Nanobody substitutions against a HypC/HybG/HupF family chaperone

The target was a HypC/HybG/HupF family hydrogenase formation chaperone from a Geodermatophilaceae bacterium.

Target sequence: MCLTVPGQILGLAPDSLGQVALVDVIGVSRRVNVGTLDDEQQVGPGDWILIHMGCALAKIDETEATRLLGSLTPGSHPGSSADPR

Starting nanobody, numbered sequentially like the target: QVQLVESGGGLVQPGGSLRLSCVDSRSISSYSAVNWYRQAPGKERELVAALFSNGVADYADSVKGRFTISRDNAKNTVYLQMRDLKPEDTAVYYCNLWLPGSNRRTPWGQGTQVTVSS

Predicted structure:
Amino acid sequence: MCLTVPGQILGLAPDSLGQVALVDVIGVSRRVNVGTLDDEQQVGPGDWILIHMGCALAKIDETEATRLLGSLTPGSHPGSSADPR
Amino acid sequence: QVQLVESGGGLVQPGGSLRLSCVDSRSISSYSAVNWYRQAPGKERELVAALFSNGVADYADSVKGRFTISRDNAKNTVYLQMRDLKPEDTAVYYCNLWLPGSNRRTPWGQGTQVTVSS
Repeated sequence: MCLTVPGQILGLAPDSLGQVALVDVIGVSRRVNVGTLDDEQQVGPGDWILIHMGCALAKIDETEATRLLGSLTPGSHPGSSADPR
Repeated sequence: QVQLVESGGGLVQPGGSLRLSCVDSRSISSYSAVNWYRQAPGKERELVAALFSNGVADYADSVKGRFTISRDNAKNTVYLQMRDLKPEDTAVYYCNLWLPGSNRRTPWGQGTQVTVSS
């Protein structure tokens, strides 16, 4: 029902005991609970994750992230600038 | 081998200021994120400031508004400017950097002692 979105880890948030990361989601920084990931899916800056409802579901590779981002942003402006408003 | 060197600590009265430095002989611009940690006696090391590759900084609530993390890539230096220091800020301070494209960090250095005492 709700979409899962890819995000790229920027680093860990202070005061979170490593359970919350700052994540770049289509150019916007979001705080994401990464404590939901299995031990084998430990992540650091530059890694990609799938996000659902503020939680990391899985680590993904860059190829999958790029593919998903292409499908999620079909309305991006390929021509010259459009006003952000 | 990569070795970070922290400096700038010392003894200061409450309300005082210090600027900590962290130097890497290679290049700090090649790291994905920069962090400052501190460890008080008998406590676990805690992350107090982070500067991310997108230019965003984040801080522990206990230091927010008083500490400022920054970096100067030309000098291969990361700074922690500390103002309005309090006795609870007494700790050994460490810098730590994330390696690009990995979940690995630089080894811990010796740190620099900050002591806030009246």

All structures and outcomes here were computed, and binding was never measured.

The first candidate, D58F in the binder's CDR2, was predicted to be strongly deleterious. Asp58 had rested against the target's Pro14 and formed a salt bridge with its Arg31, whereas the phenylalanine version could not be placed reliably on the target. Losing the charge, crowding the site with a ring, or both could have been responsible. The starting design remained the baseline.

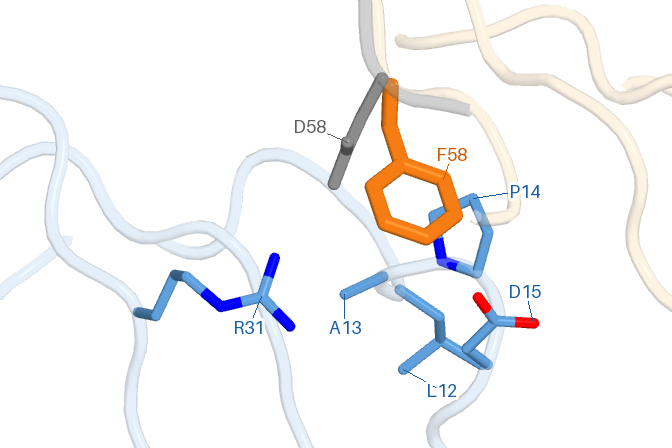
D58F laid onto the earlier pose near target Pro14, Asp15 and Arg31, with the old side chain gray, the new one orange and target residues blue. Only one of the repeated predictions is pictured each time, with dashes for its possible hydrogen bonds; the text counts only contacts that most of the models share.

Combining V56L and Y59N, both in CDR2, was predicted to be beneficial. Val56 had packed against target Leu22, while Leu56 only grazed Leu22 and Ser29. Position 59 brushed target Pro14 both before and after. The gains appeared elsewhere: the binder's Ala50 settled against Pro14, and Ser53 formed a backbone-to-backbone hydrogen bond with target Leu10. CDR2 may have seated better along the target's strand, though neither substitution could be credited alone. This candidate became the baseline.

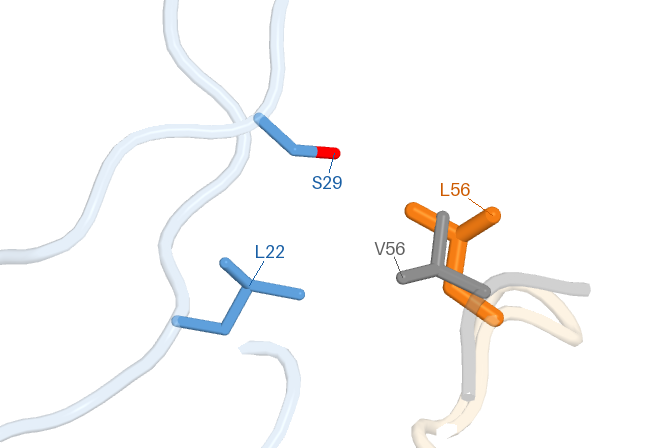
V56L beside target Leu22 and Ser29.

In CDR3, W98Y had a deleterious predicted effect and was dropped. Trp98 had spanned the target's Leu12, Gly44 and Pro45, but Tyr98 kept only Pro45. Both newly gained CDR2 contacts disappeared, as did a hydrogen bond from the binder's Asn103 to the backbone of target Gln42. The smaller ring was probably unable to bridge the patch that the indole had covered.

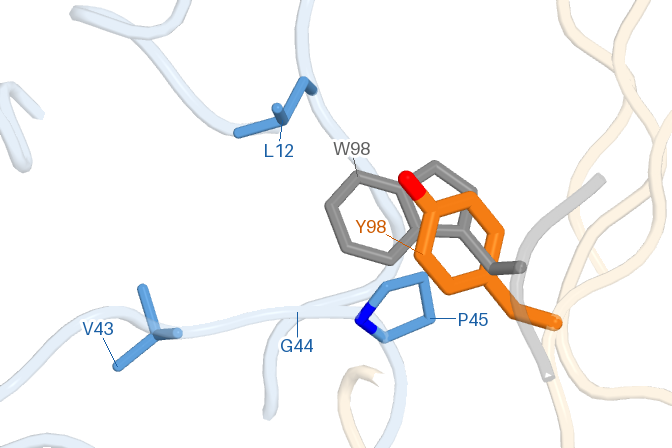
W98Y among target Leu12, Val43, Gly44 and Pro45.

The next candidate paired S32Q in CDR1 with R105V in CDR3 and was predicted to be deleterious. Ser32 had lain at the fringe of target Pro45, and Gln32 packed against it and hydrogen-bonded to the backbone of target Gly46. Val105 lost the faint contact that Arg105 had made with target Leu12. Meanwhile the binder's Ala50 came away from Pro14, Ser53 lost its backbone bond, and Asn54 left target Leu10. The local gain apparently did not offset these losses, and the baseline stood.

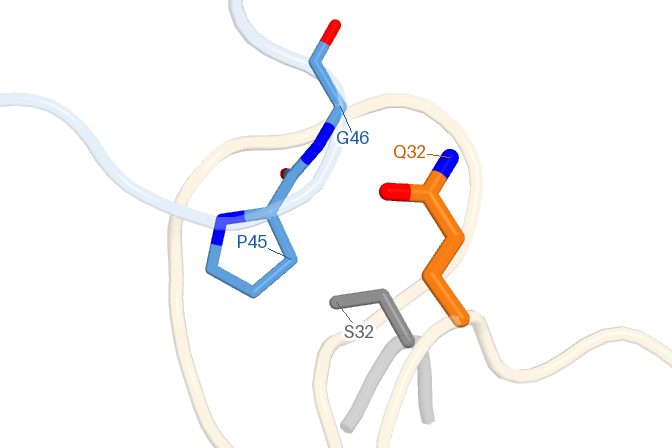
S32Q next to target Pro45 and Gly46.

For N54L in CDR2 with S102R in CDR3, the prediction was strongly deleterious. Asn54 had packed on target Leu10, and Ser102 had lightly touched target Gly44 and Pro45. The candidate yielded no dependable pose and was discarded. Either the loss of a polar loop residue or the addition of a long, charged one might have upset the fit.

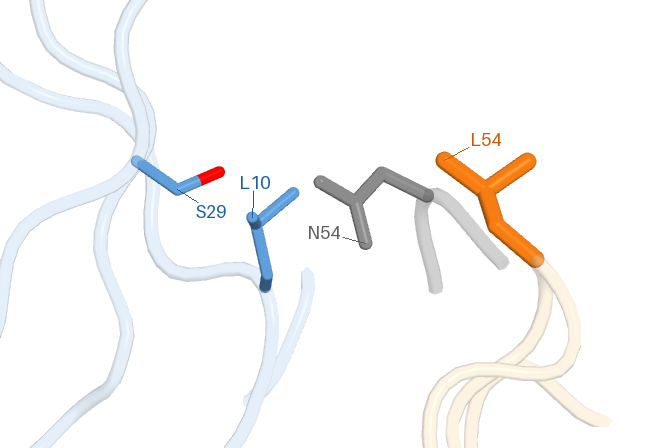
N54L near target Leu10 and Ser29.

V34M, in CDR1, was predicted to be beneficial and joined the baseline. Neither valine nor methionine made a lasting contact with the target, so the contacts did not explain the gain. Altered packing inside the nanobody was one possibility.

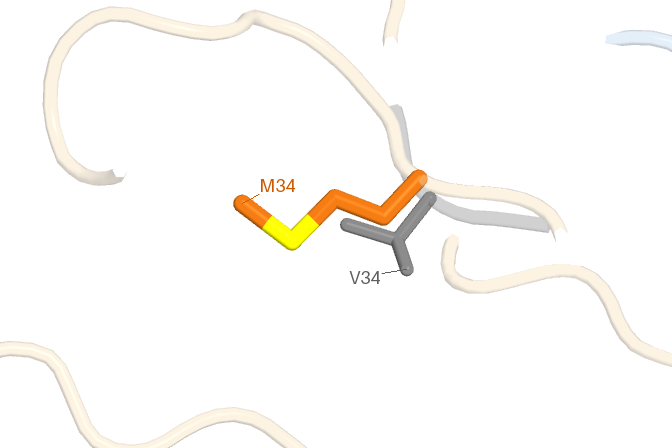
V34M, with no target residue close enough to be drawn.

A50V in CDR2 came out as deleterious in the prediction and was not kept. Val50 packed on target Pro14 just as Ala50 had, but the binder's Phe52 lost target Leu12, and Ser53 and Asn54 lost their contacts with target Leu10. The two extra methyl groups may have acted as a wedge, holding the rest of CDR2 off the strand.

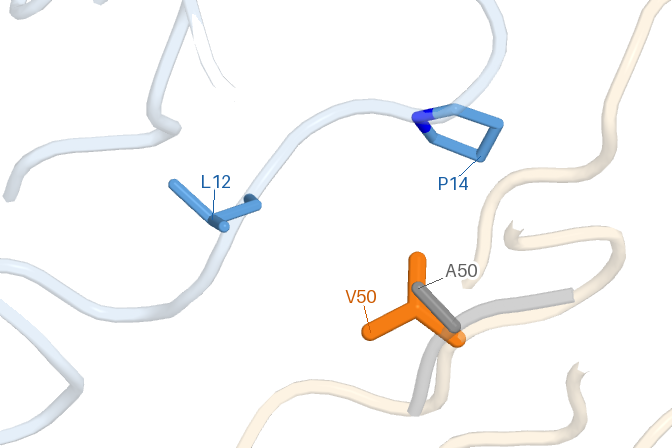
A50V beside target Leu12 and Pro14.

Together, S53R in CDR2 and T106A in CDR3 were predicted to be neutral. Arg53 preserved the backbone bond to target Leu10 and added packing against Leu10, Pro45 and Gly46. Position 106 had no stable target contact in either form. However, the binder's Phe52 and Trp98 both lost target Leu12, and Asn103 lost its hydrogen bond to Gln42. Gains and losses seemed to cancel, and the baseline was unchanged.

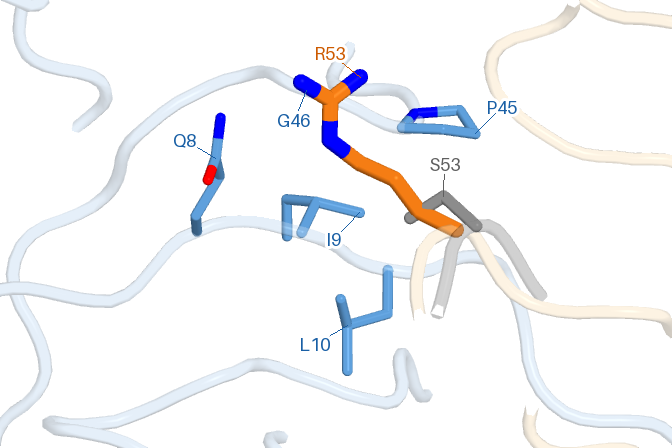
S53R with target Gln8, Leu10, Pro45 and Gly46.

The CDR3 pair W98Q and S102D was predicted to be strongly deleterious. Trp98 had covered target Leu12, Gly44 and Pro45, while Ser102 had skimmed Gly44, Pro45 and Asp47. No trustworthy complex emerged, and the pair was set aside. Removing the indole was a likely cause, given the tyrosine result, but an aspartate near the target's Asp47 could also have been repelled.

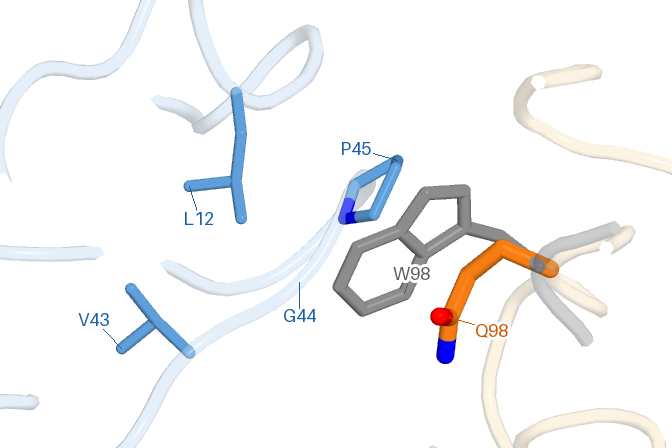
W98Q laid onto the earlier pose, near target Leu12, Gly44 and Pro45.

A deleterious effect was predicted for N59W in CDR2 with N103H in CDR3. Asn59 had grazed target Pro14 and Asp15, and the much larger tryptophan merely grazed Pro14. Asn103 had packed on target Gln42 and Val43 and hydrogen-bonded to the Gln42 backbone, whereas His103 made only glancing contacts with these and nearby residues. The binder also lost the Ala50 contact with Pro14, the Phe52 contact with Leu12 and the Ser53 backbone bond, and its Glu46 approached the like-charged target Asp15. Neither ring appeared to find a snug site, and neither was kept.

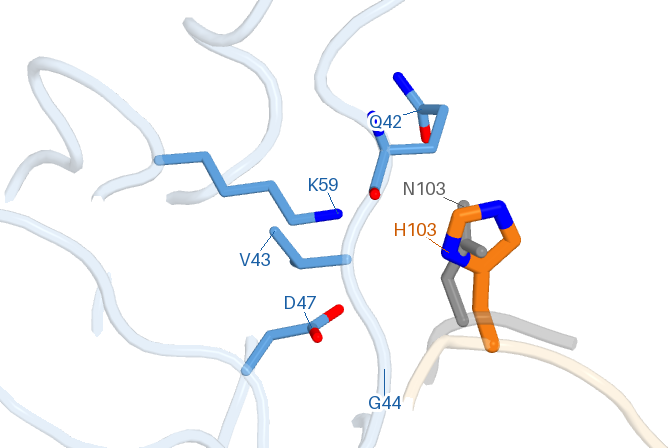
N103H near target Gln42, Val43, Gly44, Asp47 and Lys59.

S53R with A57T, both in CDR2, was predicted to be beneficial. Arg53 again retained the backbone bond that serine had made to target Leu10 and packed against Leu10, Pro45 and Gly46, this time also hydrogen-bonding to target Gln8. Arginine can do both, since its aliphatic stem ends in a polar group. Neither Ala57 nor Thr57 engaged the target consistently. The gain came even though the binder's Ala50 left Pro14, Phe52 left Leu12, and Glu46 drew near Asp15. Because S53R had been part of a neutral pair earlier, the benefit could not be assigned to arginine alone. Both substitutions entered the baseline.

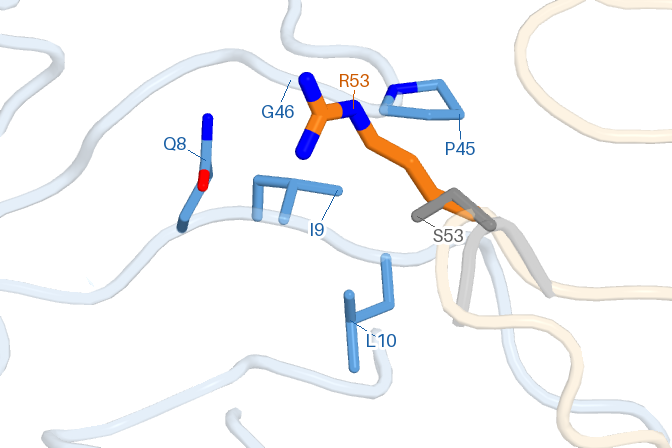
S53R with target Gln8, Leu10, Pro45 and Gly46.

The CDR1 substitution A33T was predicted to be strongly deleterious and was rejected. Ala33 had packed on target Pro45. Thr33 instead hydrogen-bonded to the backbone of target Leu10, and the binder's Arg53 lost its own backbone bond to that residue. The larger side chain may have intruded on the pairing between CDR2 and the strand.

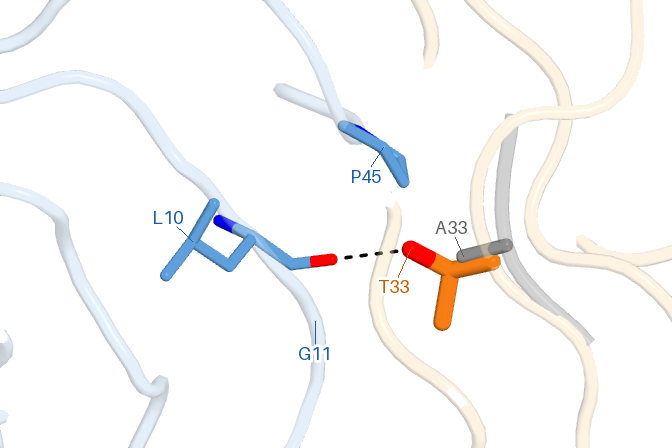
A33T beside target Leu10, Gly11 and Pro45.

Two CDR2 tyrosines, F52Y and D58Y, gave a strongly deleterious prediction. Phe52 had lain across target Leu10, Gly11 and Leu22, and Asp58 against Pro14. The candidate had no reliable placement and went no further. A hydroxyl might have fitted poorly on the nonpolar patch under position 52, but the ring at 58 could have sufficed, as with D58F. Asp58 no longer showed its salt bridge in this baseline, which made bulk a plausible shared problem.

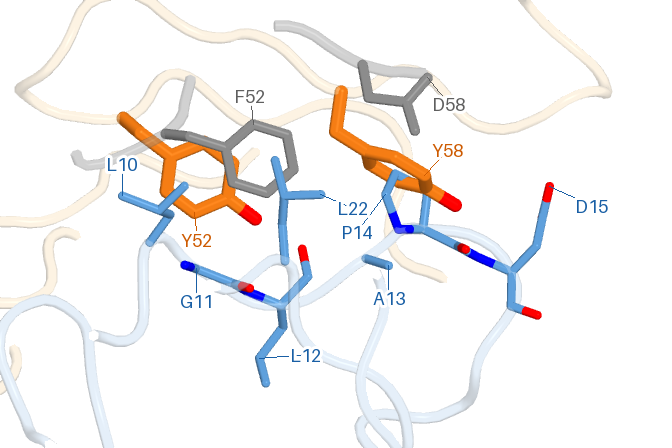
F52Y and D58Y laid onto the earlier pose, near target Leu10, Gly11, Pro14 and Leu22.

A33M was predicted to be strongly deleterious, leaving the baseline in place. Where the Ala33 methyl had rested on target Pro45, methionine gave no credible pose. Since both a polar and a nonpolar enlargement had fared badly, this CDR1 site probably had little spare room.

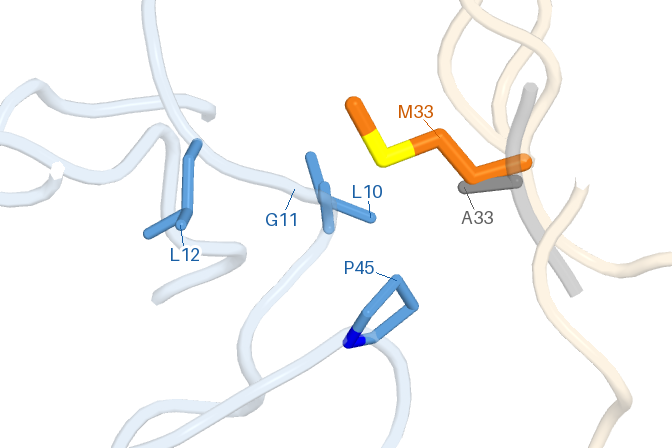
A33M near target Leu10, Gly11, Leu12 and Pro45.

The prediction for W98R was strongly deleterious, and tryptophan stayed. With arginine replacing the indole that had covered target Leu12, Gly44 and Pro45, no convincing complex formed. A flexible, charged chain was presumably a poor match for this largely nonpolar surface, consistent with a need for a broad ring.

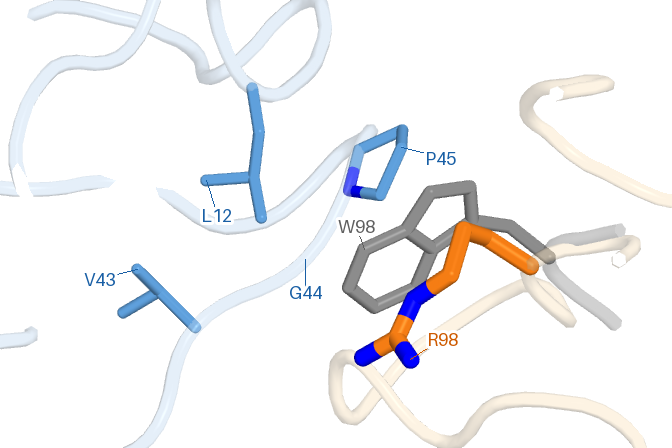
W98R laid onto the earlier pose, near target Leu12, Gly44 and Pro45.

R53Q with N103Q was predicted to be strongly deleterious and was not adopted. Gln53 kept both contacts with target Leu10 and hydrogen-bonded to the Gly46 backbone, but gave up arginine's bond to Gln8 and its packing on Pro45 and Gly46. Gln103 gained a hydrogen bond to the backbone of target Gln42 but lost Val43. The binder's Ala50 regained Pro14, while framework Leu47 lost target Leu12. Reduced packing may have outweighed the new bonds, although the contacts did not fully explain so large a drop.

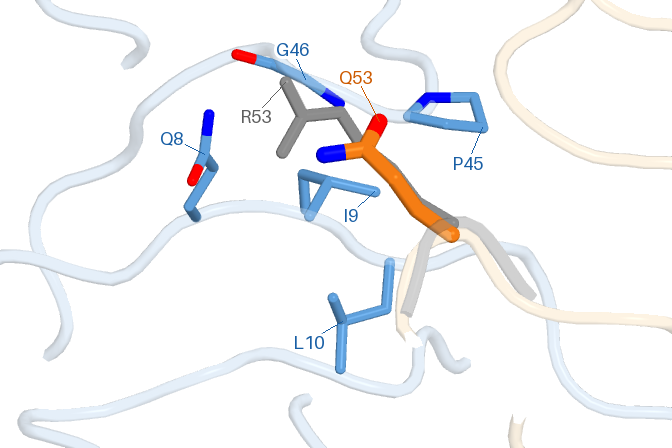
R53Q with target Gln8, Leu10, Pro45 and Gly46.

Pairing S32L with F52D was predicted to be strongly deleterious. Ser32 had only brushed target Pro45, but Phe52 had covered Leu10, Gly11 and Leu22. The nanobody adopted a different pose in which neither new residue held a target contact. Placing a carboxylate on a hydrophobic patch was the likelier cause, though it was not tested alone. The baseline was retained.

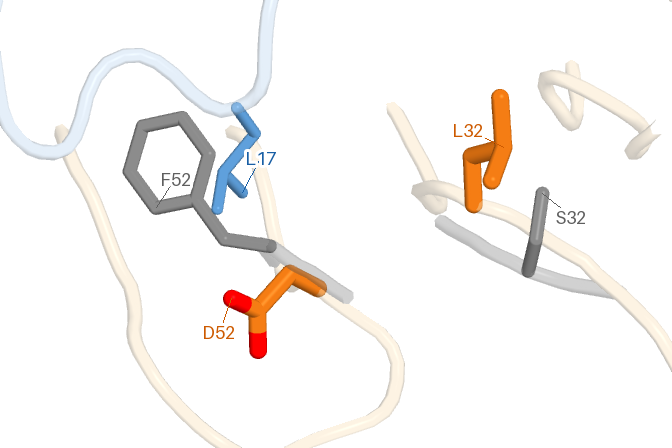
F52D and S32L, with the old binder laid onto the new pose and target Leu17 drawn.

F52L with N54I was predicted to be strongly deleterious and was discarded. The pose changed: instead of phenylalanine's patch of target Leu10, Gly11 and Leu22, Leu52 met Gln8, Leu10, Pro45 and Gly46. Ile54 lost asparagine's packing on Leu10 and only grazed Gln8. Hydrophobicity alone did not seem enough to hold CDR2 in place, though either substitution could have caused the shift.

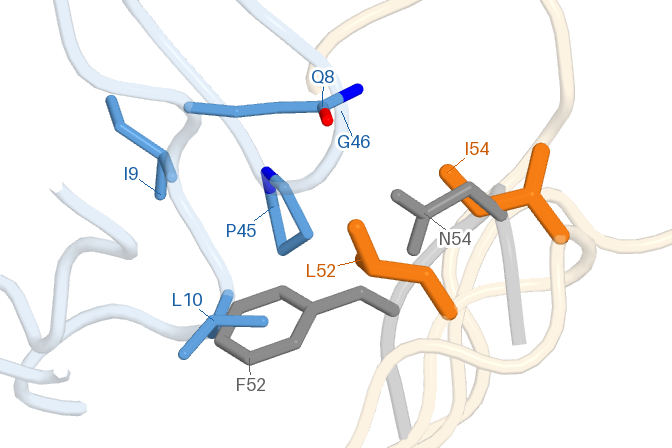
F52L and N54I, with the old binder laid onto the new pose, near target Gln8, Leu10, Pro45 and Gly46.

The best design overall carried V34M, S53R, V56L, A57T and Y59N. It was predicted to be far better than the starting nanobody, with a confidently modelled interface.

Final sequence: QVQLVESGGGLVQPGGSLRLSCVDSRSISSYSAMNWYRQAPGKERELVAALFRNGLTDNADSVKGRFTISRDNAKNTVYLQMRDLKPEDTAVYYCNLWLPGSNRRTPWGQGTQVTVSS

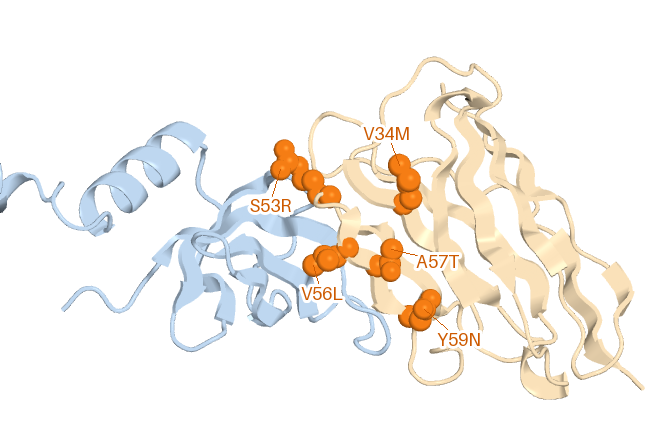
The final complex, with the target pale blue, the binder pale orange and the side chains that differ from the start as orange spheres.

The predictions favored a binder that covered the target's stretch from Gln8 to Pro14, nearby Leu22, and the loop around Pro45. On the binder, that meant a broad indole at 98 over target Leu12, Gly44 and Pro45, and a small alanine at 33 against Pro45. Position 53 supplied a backbone bond to target Leu10, with arginine also reaching Gln8 and Pro45. Target Pro14 was best met by Leu47 and a compact Asp58, with Ala50 kept small nearby. Phe52 on the Leu10 and Leu22 patch, Asn54 on Leu10, and Asn103 on Gln42 and Val43 also appeared worth keeping, although they were only ever changed in pairs.

The predictions disfavored enlarging positions 33 or 50, placing rings at 58, and replacing Trp98 with a smaller or charged residue. New hydrogen bonds did not rescue candidates that lost contacts along the target's strand. The binder's Glu46 and Asp61 remained close to the like-charged target Asp15, with Asp61 also making a backbone hydrogen bond to it, and whether removing those charges would help was never tested.